Student: Which surface of the DUF4442 domain-containing protein from Thalassomonas does this 64-residue minibinder cover? Here are the two chains.
Target sequence: MSAHSAKQPLTDKPIQTIKANSTAKLVNRLARLPAPFNNKLLSFVVGFKVPYVSTTGVRIRHLDHQRADFFIKNKRKSRNHLGGVHAVAAALLAESATGLLIAMNVPDTSVAVIKTMTFNFAKRQQGDMRAEASLTPEQIADIRGSEKGETLVKVALTDGTGREPIICEMLWAWVPKKRPQSPSE
Starting binder sequence: SNEWDEVFPAGKQITSDTDVGFFQAPLFMYKEAAKRTKNPKFKKQLQKAYKTTAKVAKEFDKMQ

Predicted complex (target, then binder):
Amino acid sequence: MSAHSAKQPLTDKPIQTIKANSTAKLVNRLARLPAPFNNKLLSFVVGFKVPYVSTTGVRIRHLDHQRADFFIKNKRKSRNHLGGVHAVAAALLAESATGLLIAMNVPDTSVAVIKTMTFNFAKRQQGDMRAEASLTPEQIADIRGSEKGETLVKVALTDGTGREPIICEMLWAWVPKKRPQSPSE
Amino acid sequence: SNEWDEVFPAGKQITSDTDVGFFQAPLFMYKEAAKRTKNPKFKKQLQKAYKTTAKVAKEFDKMQ
Repeated sequence: MSAHSAKQPLTDKPIQTIKANSTAKLVNRLARLPAPFNNKLLSFVVGFKVPYVSTTGVRIRHLDHQRADFFIKNKRKSRNHLGGVHAVAAALLAESATGLLIAMNVPDTSVAVIKTMTFNFAKRQQGDMRAEASLTPEQIADIRGSEKGETLVKVALTDGTGREPIICEMLWAWVPKKRPQSPSE
Repeated sequence: SNEWDEVFPAGKQITSDTDVGFFQAPLFMYKEAAKRTKNPKFKKQLQKAYKTTAKVAKEFDKMQ
């Protein structure tokens, strides 16, 4: 099985010229609205597609092909009845940020799925939480150049004090869809 | 104090098995916390939250 990807000879095109998939086209269209409407509407549309995210109050501050910057406010309404949902909220935030970021890049013929998650609980979480996820140009090229693969999506979880209470690793895979679904509007 | 701090104290590391789909991180957290808690009320709450979340995750997978 070939381990190397095909090389585009003499191309040095920057990442911003990447052909957008269906997810990226939607995100880019919404991002052209003036702030704060762009982020508010984007968070609302994502909330329709992932209702559990909408219920927990996950919001998008930034999303493009290379970076995702999501946050969740530690509000009473976004907490469950267990009195402290910071571990679950942090986990959801990390999954959402890394998952949407990889979804910006996978071919429309593939779907992204979690393969492995690791959480190291370093400190007690305080206040709101923020997830900053990123992909390198090499990772993006790998995702776009193959129908399947796996990559560790870098994500940093910080709380309201600026500390990193939970250290997280999110290994994502993408695999071919068994059959394309007709889009519904 | 906080039951979450008792089940996931500082220094604790947990790693998932391979899973498929969305909402796997919350499911993983509820499952691991339920295994570790000695508080029966908290355990019952975690098991209920797991079941509710798993139902949502299964419905979401059908829409994919």

Tutor: It covers a largely oily surface with a few charged spots. The target contributes a strand running from Val113 to Phe121, a helix from Ala87 to Leu100, and loops around Val50, Tyr52 and Leu82. In the starting model, the binder's first strand, residues 11 to 15, pairs with the target's strand largely through backbone hydrogen bonds. The binder's Trp4, Phe8 and Met29 lie against the target's helix, and the binder's Asp5 forms a salt bridge with the target's Arg124. Structures and outcomes alike are computed here, so take every binding effect as a model's prediction, not a laboratory finding.

Student: Let's start with W4I/V20L. Were the binder to carry both, how would it fare against the target relative to the parent sequence, which for now is the starting design?

Tutor: Likely worse, the model predicts. Trp4, on the binder's first helix, lies against the target's Leu82, Gly84, Ala87 and Val88, and its side chain hydrogen-bonds to the backbone of Gly84. Ile4 keeps only Ala87. Val20, in a loop, touches the target's Val113; Leu20 keeps that contact and adds Lys115. The visible losses are mostly at position 4, perhaps because isoleucine is smaller and has no side-chain group to hydrogen-bond. Still, the substitutions come together, so this trial can't assign blame. The parent sequence stays as it was.

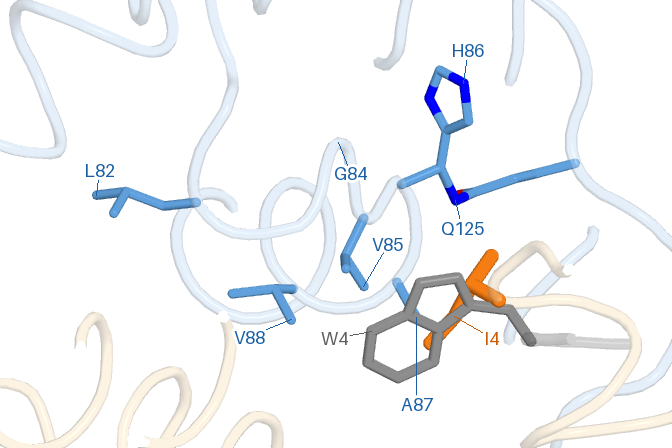
Close-up of W4I, with the old side chain gray, the new one orange, and target residues including Leu82, Gly84, Ala87 and Val88 blue. In every panel, a dashed line is a polar contact in that particular model; a bond that most other predictions lack is treated as absent in the text.

Student: Now V20G alone. Does this variant still hold onto the target as well as before?

Tutor: Yes, and even better, by prediction. Val20's contact with the target's Val113 disappears, but Gly20 forms a backbone-to-backbone hydrogen bond with the target's Ile114. The binder's Phe22 also gains the target's Gly99. There are costs: the binder's Thr18 leaves Lys115, and its Tyr30 loses a hydrogen bond to Tyr52. My inference is that glycine, having no side chain, lets this loop pair with the target's strand. V20G is carried forward into the new parent sequence.

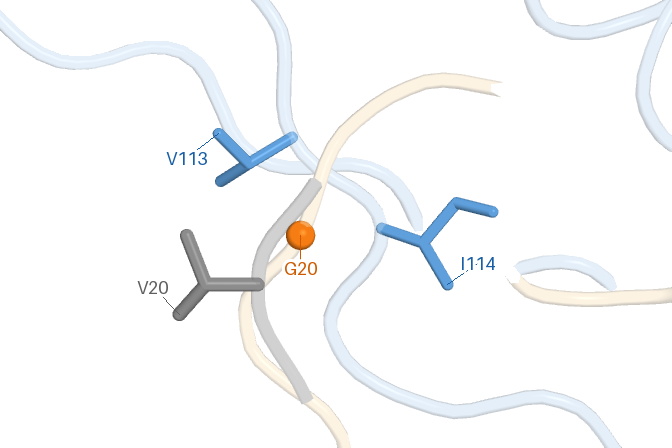
Close-up of V20G, with the target's Val113 and Ile114.

Student: On that new parent, take A25M. Is binding to the target tightened or loosened?

Tutor: Loosened, and by a large margin, in the prediction. Ala25 sits in the binder's second helix, against the target's Ala91, Glu95 and Met117, and its backbone hydrogen-bonds to Glu95. Met25 reaches Phe119 as well as Ala91 and Met117, but both links to Glu95 are gone. Its neighbor Phe28 loses Met117 and Phe119, and Met29 loses Ala91. A longer side chain probably crowds a spot that suits a small one. The parent sequence is kept.

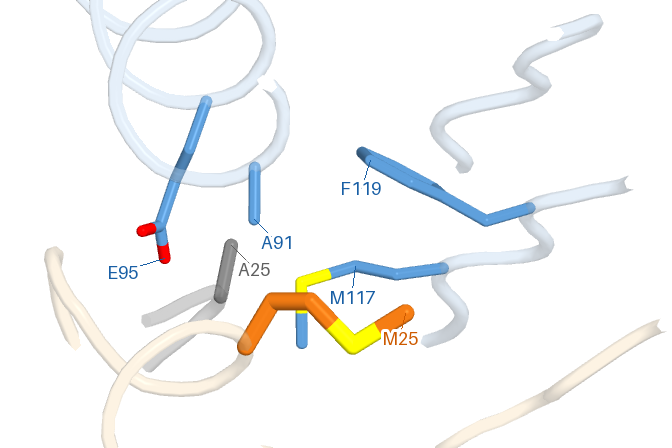
Close-up of A25M, with the target's Ala91, Glu95, Met117 and Phe119.

Student: Here is a statement to test: K12S would impair recognition of the target. True?

Tutor: Not true; predicted recognition stays about the same. Lys12 is in the binder's first strand. Its backbone pairs with the backbone of the target's Phe121, and its side chain rests on that same residue. Ser12 gives up the side-chain contact but keeps the backbone hydrogen bond, which is probably what counts here. With no gain, K12S is not adopted.

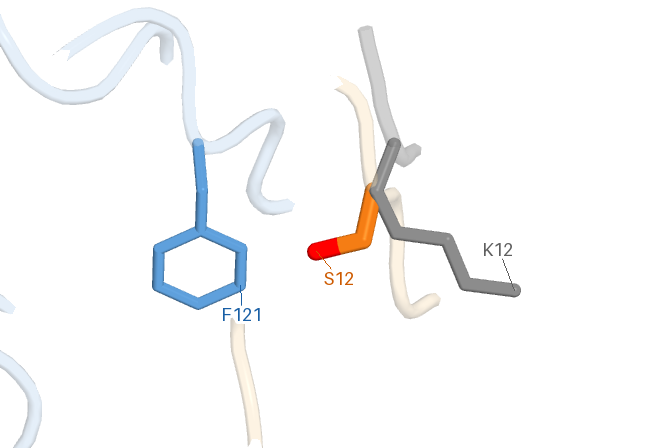
Close-up of K12S, with the target's Phe121.

Student: Next comes D19G/A25M. Is predicted binding lower or higher afterward?

Tutor: Lower, and by a lot. Asp19, in the loop after the first strand, only grazes the target's Ile114; Gly19 grazes Ile114 and Lys115. Met25 again loses Glu95, and this time Ala91 too, touching Ile114 and Met117 instead. The binder's Ile14 and Phe28 both lose Phe119. The result matches A25M alone in direction and size, so crowding at position 25 could account for it, though the part played by D19G remains unknown. The parent sequence doesn't change.

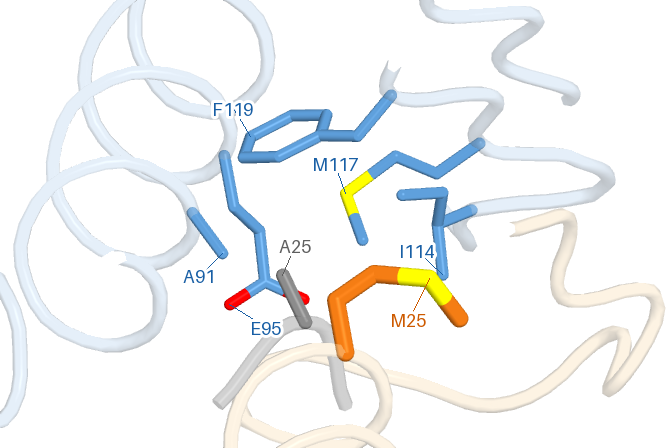
Close-up of A25M in the D19G/A25M variant, with target residues including Ala91, Glu95, Ile114 and Met117.

Student: Were the binder to carry P9L/F60I, how would it compare with the parent sequence?

Tutor: Likely far worse, according to the model. Pro9, in the loop before the first strand, only brushes the target's Phe121, while Phe60, in the third helix, rests on the target's Val46. In the variant neither position keeps a lasting contact, and the whole binder settles differently. The backbone hydrogen bonds from Gly11 and Lys12 to the target's Phe121 are lost, as is Ile14's contact with Phe119. The contacts show what is lost, but not which substitution is responsible. Neither is kept.

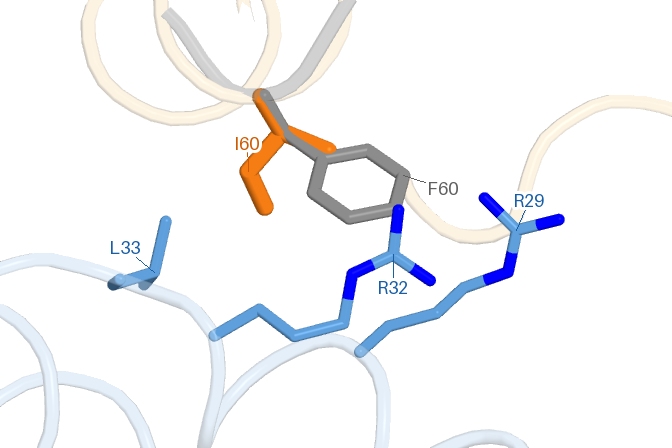
Close-up of F60I, with the old binder laid onto the new pose and the target's Arg29, Arg32 and Leu33 drawn.

Student: And D17W: does that variant still hold onto the target as well as before?

Tutor: No, it is predicted to hold on less well. Asp17, in the loop after the first strand, hydrogen-bonds to the target's Thr116. Trp17 lies against Thr116 without that bond, and Ile14 loses the target's Phe119. A plausible reading is that a large aromatic ring is a poor trade for a small polar partner beside a threonine. The parent sequence keeps Asp17.

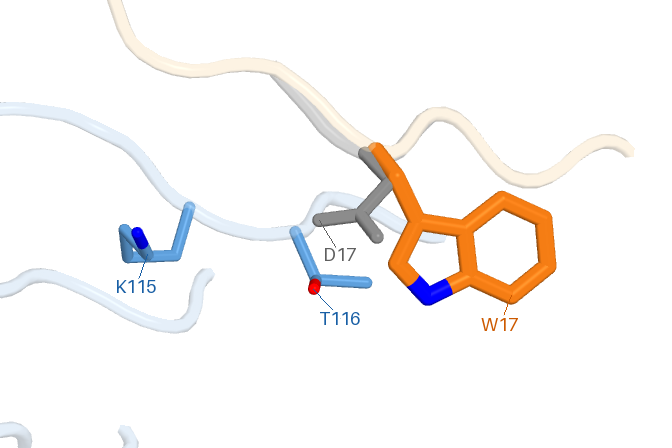
Close-up of D17W, with the target's Lys115 and Thr116.

Student: Back to position 12, this time with K12R. Tightened or loosened?

Tutor: Seemingly neither; the prediction is about the same. Arg12 keeps both the backbone pairing and the side-chain contact with the target's Phe121. Elsewhere, the binder's Val56 gains Tyr52 and its Phe60 gains Val50, without a visible payoff. Since serine also came out level, the shared backbone bond seems to matter more than the side chain. K12R is not carried forward.

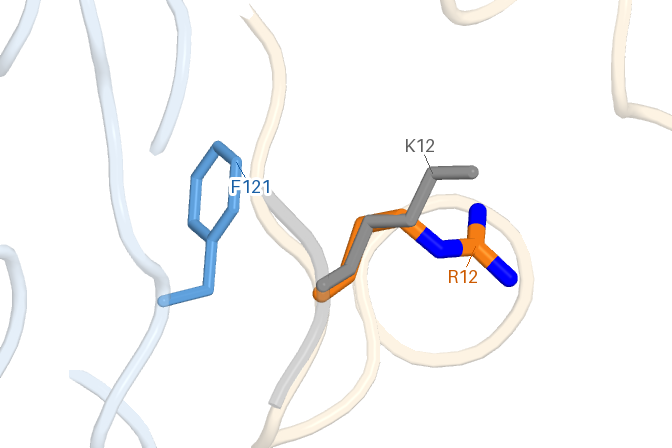
Close-up of K12R, with the target's Phe121.

Student: Another statement: D19I would impair recognition of the target. True?

Tutor: Not true; recognition is predicted to hold level. Where Asp19 only grazes Ile114, Ile19 settles against the target's Val113 and Lys115. Phe22 and Phe60 of the binder also pick up the target's Tyr52, and Phe60 adds Pro51. The contacts don't explain why these gains bring no improvement. The parent sequence remains.

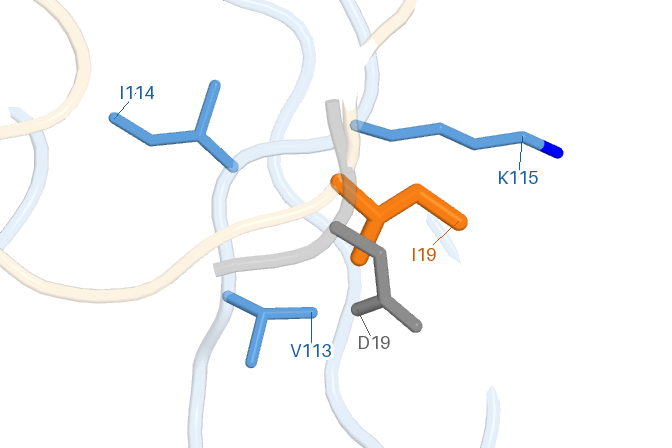
Close-up of D19I, with the target's Val113, Ile114 and Lys115.

Student: What about A25V/F28L? Is binding lower or higher?

Tutor: Much lower, in the model's estimate. Val25 keeps everything Ala25 touches, including the backbone hydrogen bond to the target's Glu95, and adds Phe119 and Met170. Phe28, further along the same helix, lies against the target's Met117 and Phe119; Leu28 keeps only Met117. Ile14 loses Phe119 as well. Added bulk at 25 and a lost aromatic ring at 28 are both possible causes, and this trial can't separate them. Neither is adopted.

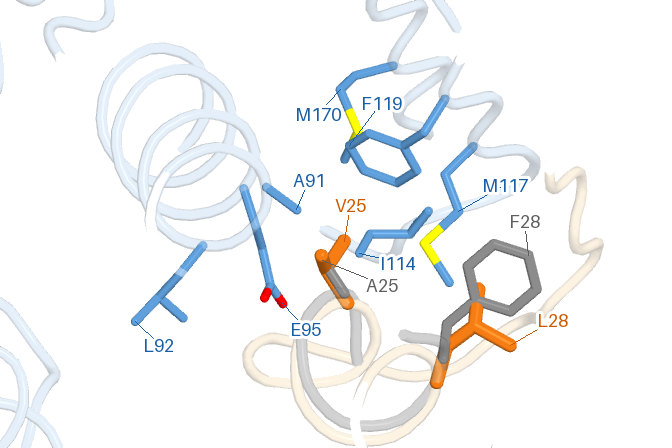
Close-up of A25V and F28L, with target residues including Ala91, Glu95, Met117, Phe119 and Met170.

Student: Were the binder to carry I14L, how would it fare?

Tutor: Likely on par with the parent sequence. Ile14, in the first strand, pairs backbone to backbone with the target's Phe119 and lays its side chain on Phe119 and Phe121. Leu14 keeps the pairing and the Phe121 contact but loses the side-chain contact with Phe119. Leucine is about as large and oily as isoleucine, which may be why little changes. I14L is left out.

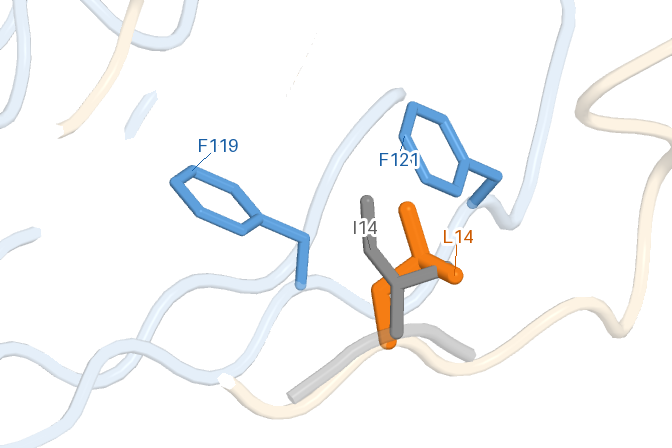
Close-up of I14L, with the target's Phe119 and Phe121.

Student: Does the F8D/F60I variant hold on as well as before?

Tutor: No, far less well, by prediction. Phe8, in the loop after the first helix, sits against the target's Ala87 and Phe121, and Phe60 against Val46. For the variant, the model finds no placement reliable enough to read contacts from. A charged aspartate would be expected to suit Phe8's oily surroundings badly, but F60I is present too, so the cause stays open. The parent sequence stands.

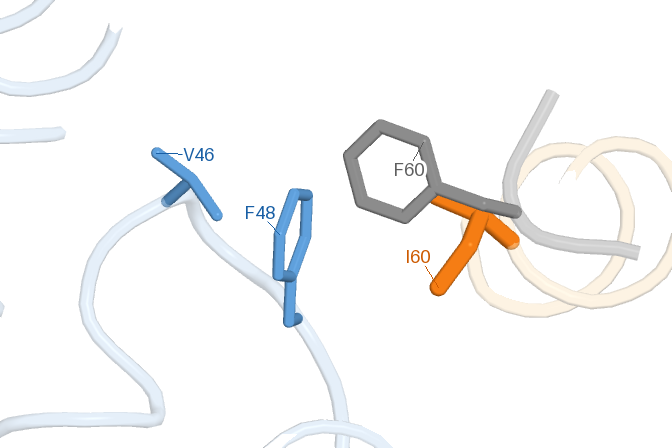
Close-up of F60I, with the variant laid onto the earlier design's pose and the target's Val46 and Phe48 drawn.

Student: With A10E/D19E, is binding tightened or loosened?

Tutor: Tightened, by the look of the prediction. Position 10, just before the first strand, makes only slight contact with the target's Phe121 and Ala122, whether alanine or glutamate. At position 19 there is a clearer change: Glu19 lies against the target's Lys115, which Asp19 didn't. Glutamate is longer than aspartate and its charge is opposite to lysine's, so attraction may help. The pair is untested separately, so the gain belongs to both. Both are carried forward, joining V20G in the parent sequence.

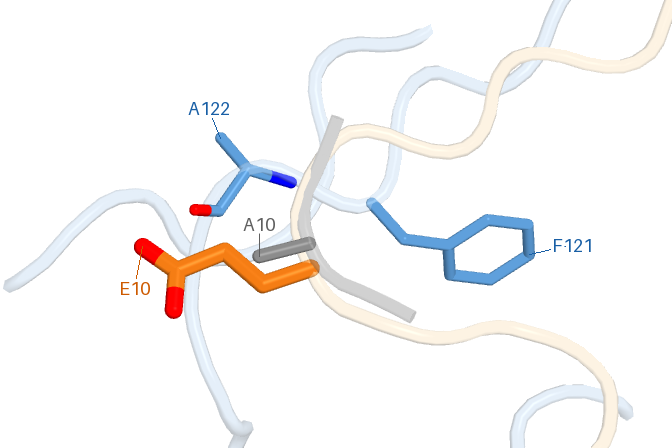
Close-up of A10E, with the target's Phe121 and Ala122.

Student: Statement: P9L/A25L would impair recognition of the target. True?

Tutor: True, and the predicted impairment is large. Pro9 still only brushes Phe121, while Ala25 touches the target's Ala91 and Glu95 and keeps its backbone hydrogen bond to Glu95. The variant has no dependable placement, so its new contacts can't be read. Leucine's extra bulk at 25 would fit the earlier pattern, but P9L may contribute. Neither is kept.

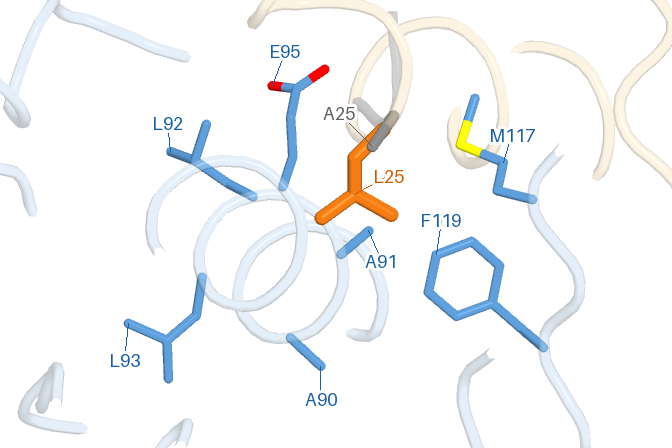
Close-up of A25L, with the variant laid onto the earlier design's pose and target residues including Ala91, Glu95, Met117 and Phe119 drawn.

Student: And A25Y, on its own: lower or higher?

Tutor: Lower, again by a large margin, in the prediction. Here too the model can't place the binder reliably, so there are no new contacts to compare with Ala25's hold on Ala91 and Glu95. As a lone substitution, though, it points to position 25 itself, and tyrosine's size is the likely problem. The parent sequence is unchanged.

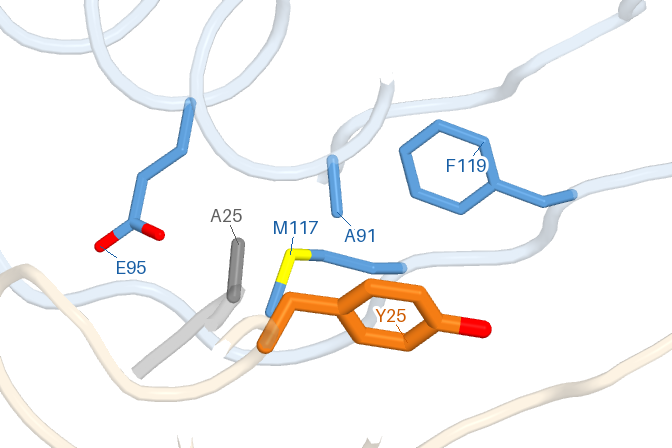
Close-up of A25Y, with the target's Ala91, Glu95, Met117 and Phe119.

Student: Which design comes out best overall?

Tutor: The one carrying A10E, D19E and V20G, predicted to be far better than the starting design.
Final binder sequence: SNEWDEVFPEGKQITSDTEGGFFQAPLFMYKEAAKRTKNPKFKKQLQKAYKTTAKVAKEFDKMQ

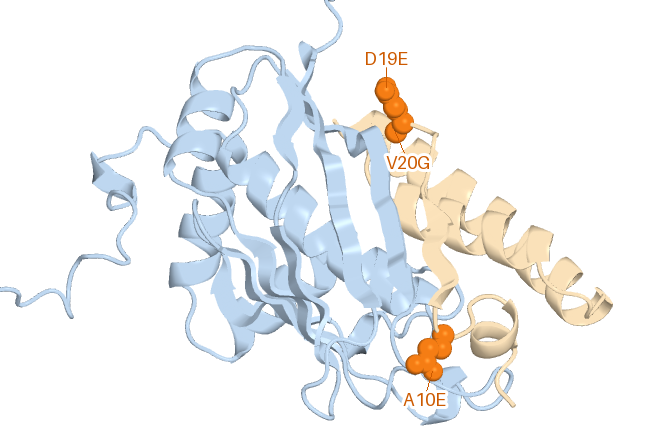
The whole final complex, with the target pale blue, the binder pale orange, and the side chains that differ from the start shown as orange spheres.

Student: So what does this target want from a binder?

Tutor: The predictions favor a strand that pairs with the target's Met117, Phe119 and Phe121 through its backbone. Within it, position 12 tolerates lysine, serine or arginine, and position 14 accepts isoleucine or leucine. Position 25 calls for a small side chain, namely alanine, beside the target's Ala91 and Glu95: methionine and tyrosine each fail alone, and valine and leucine fail in company. Glycine is favored at 20, where the loop meets Ile114. Glutamate at 19 looks suited to Lys115, though its benefit is tied to A10E.

Keep a small polar residue at 17, not tryptophan. Large aromatic residues at 4 and 8 suit the oily surface around Ala87, but their replacements were only tried alongside others; the same doubt covers Phe28, Pro9 and Phe60. Asp5, facing Arg124, and Met29, against the target's helix, make sensible contacts that no trial tests. Above all, avoid bulk at 25, and don't assume that more contacts mean better predicted binding.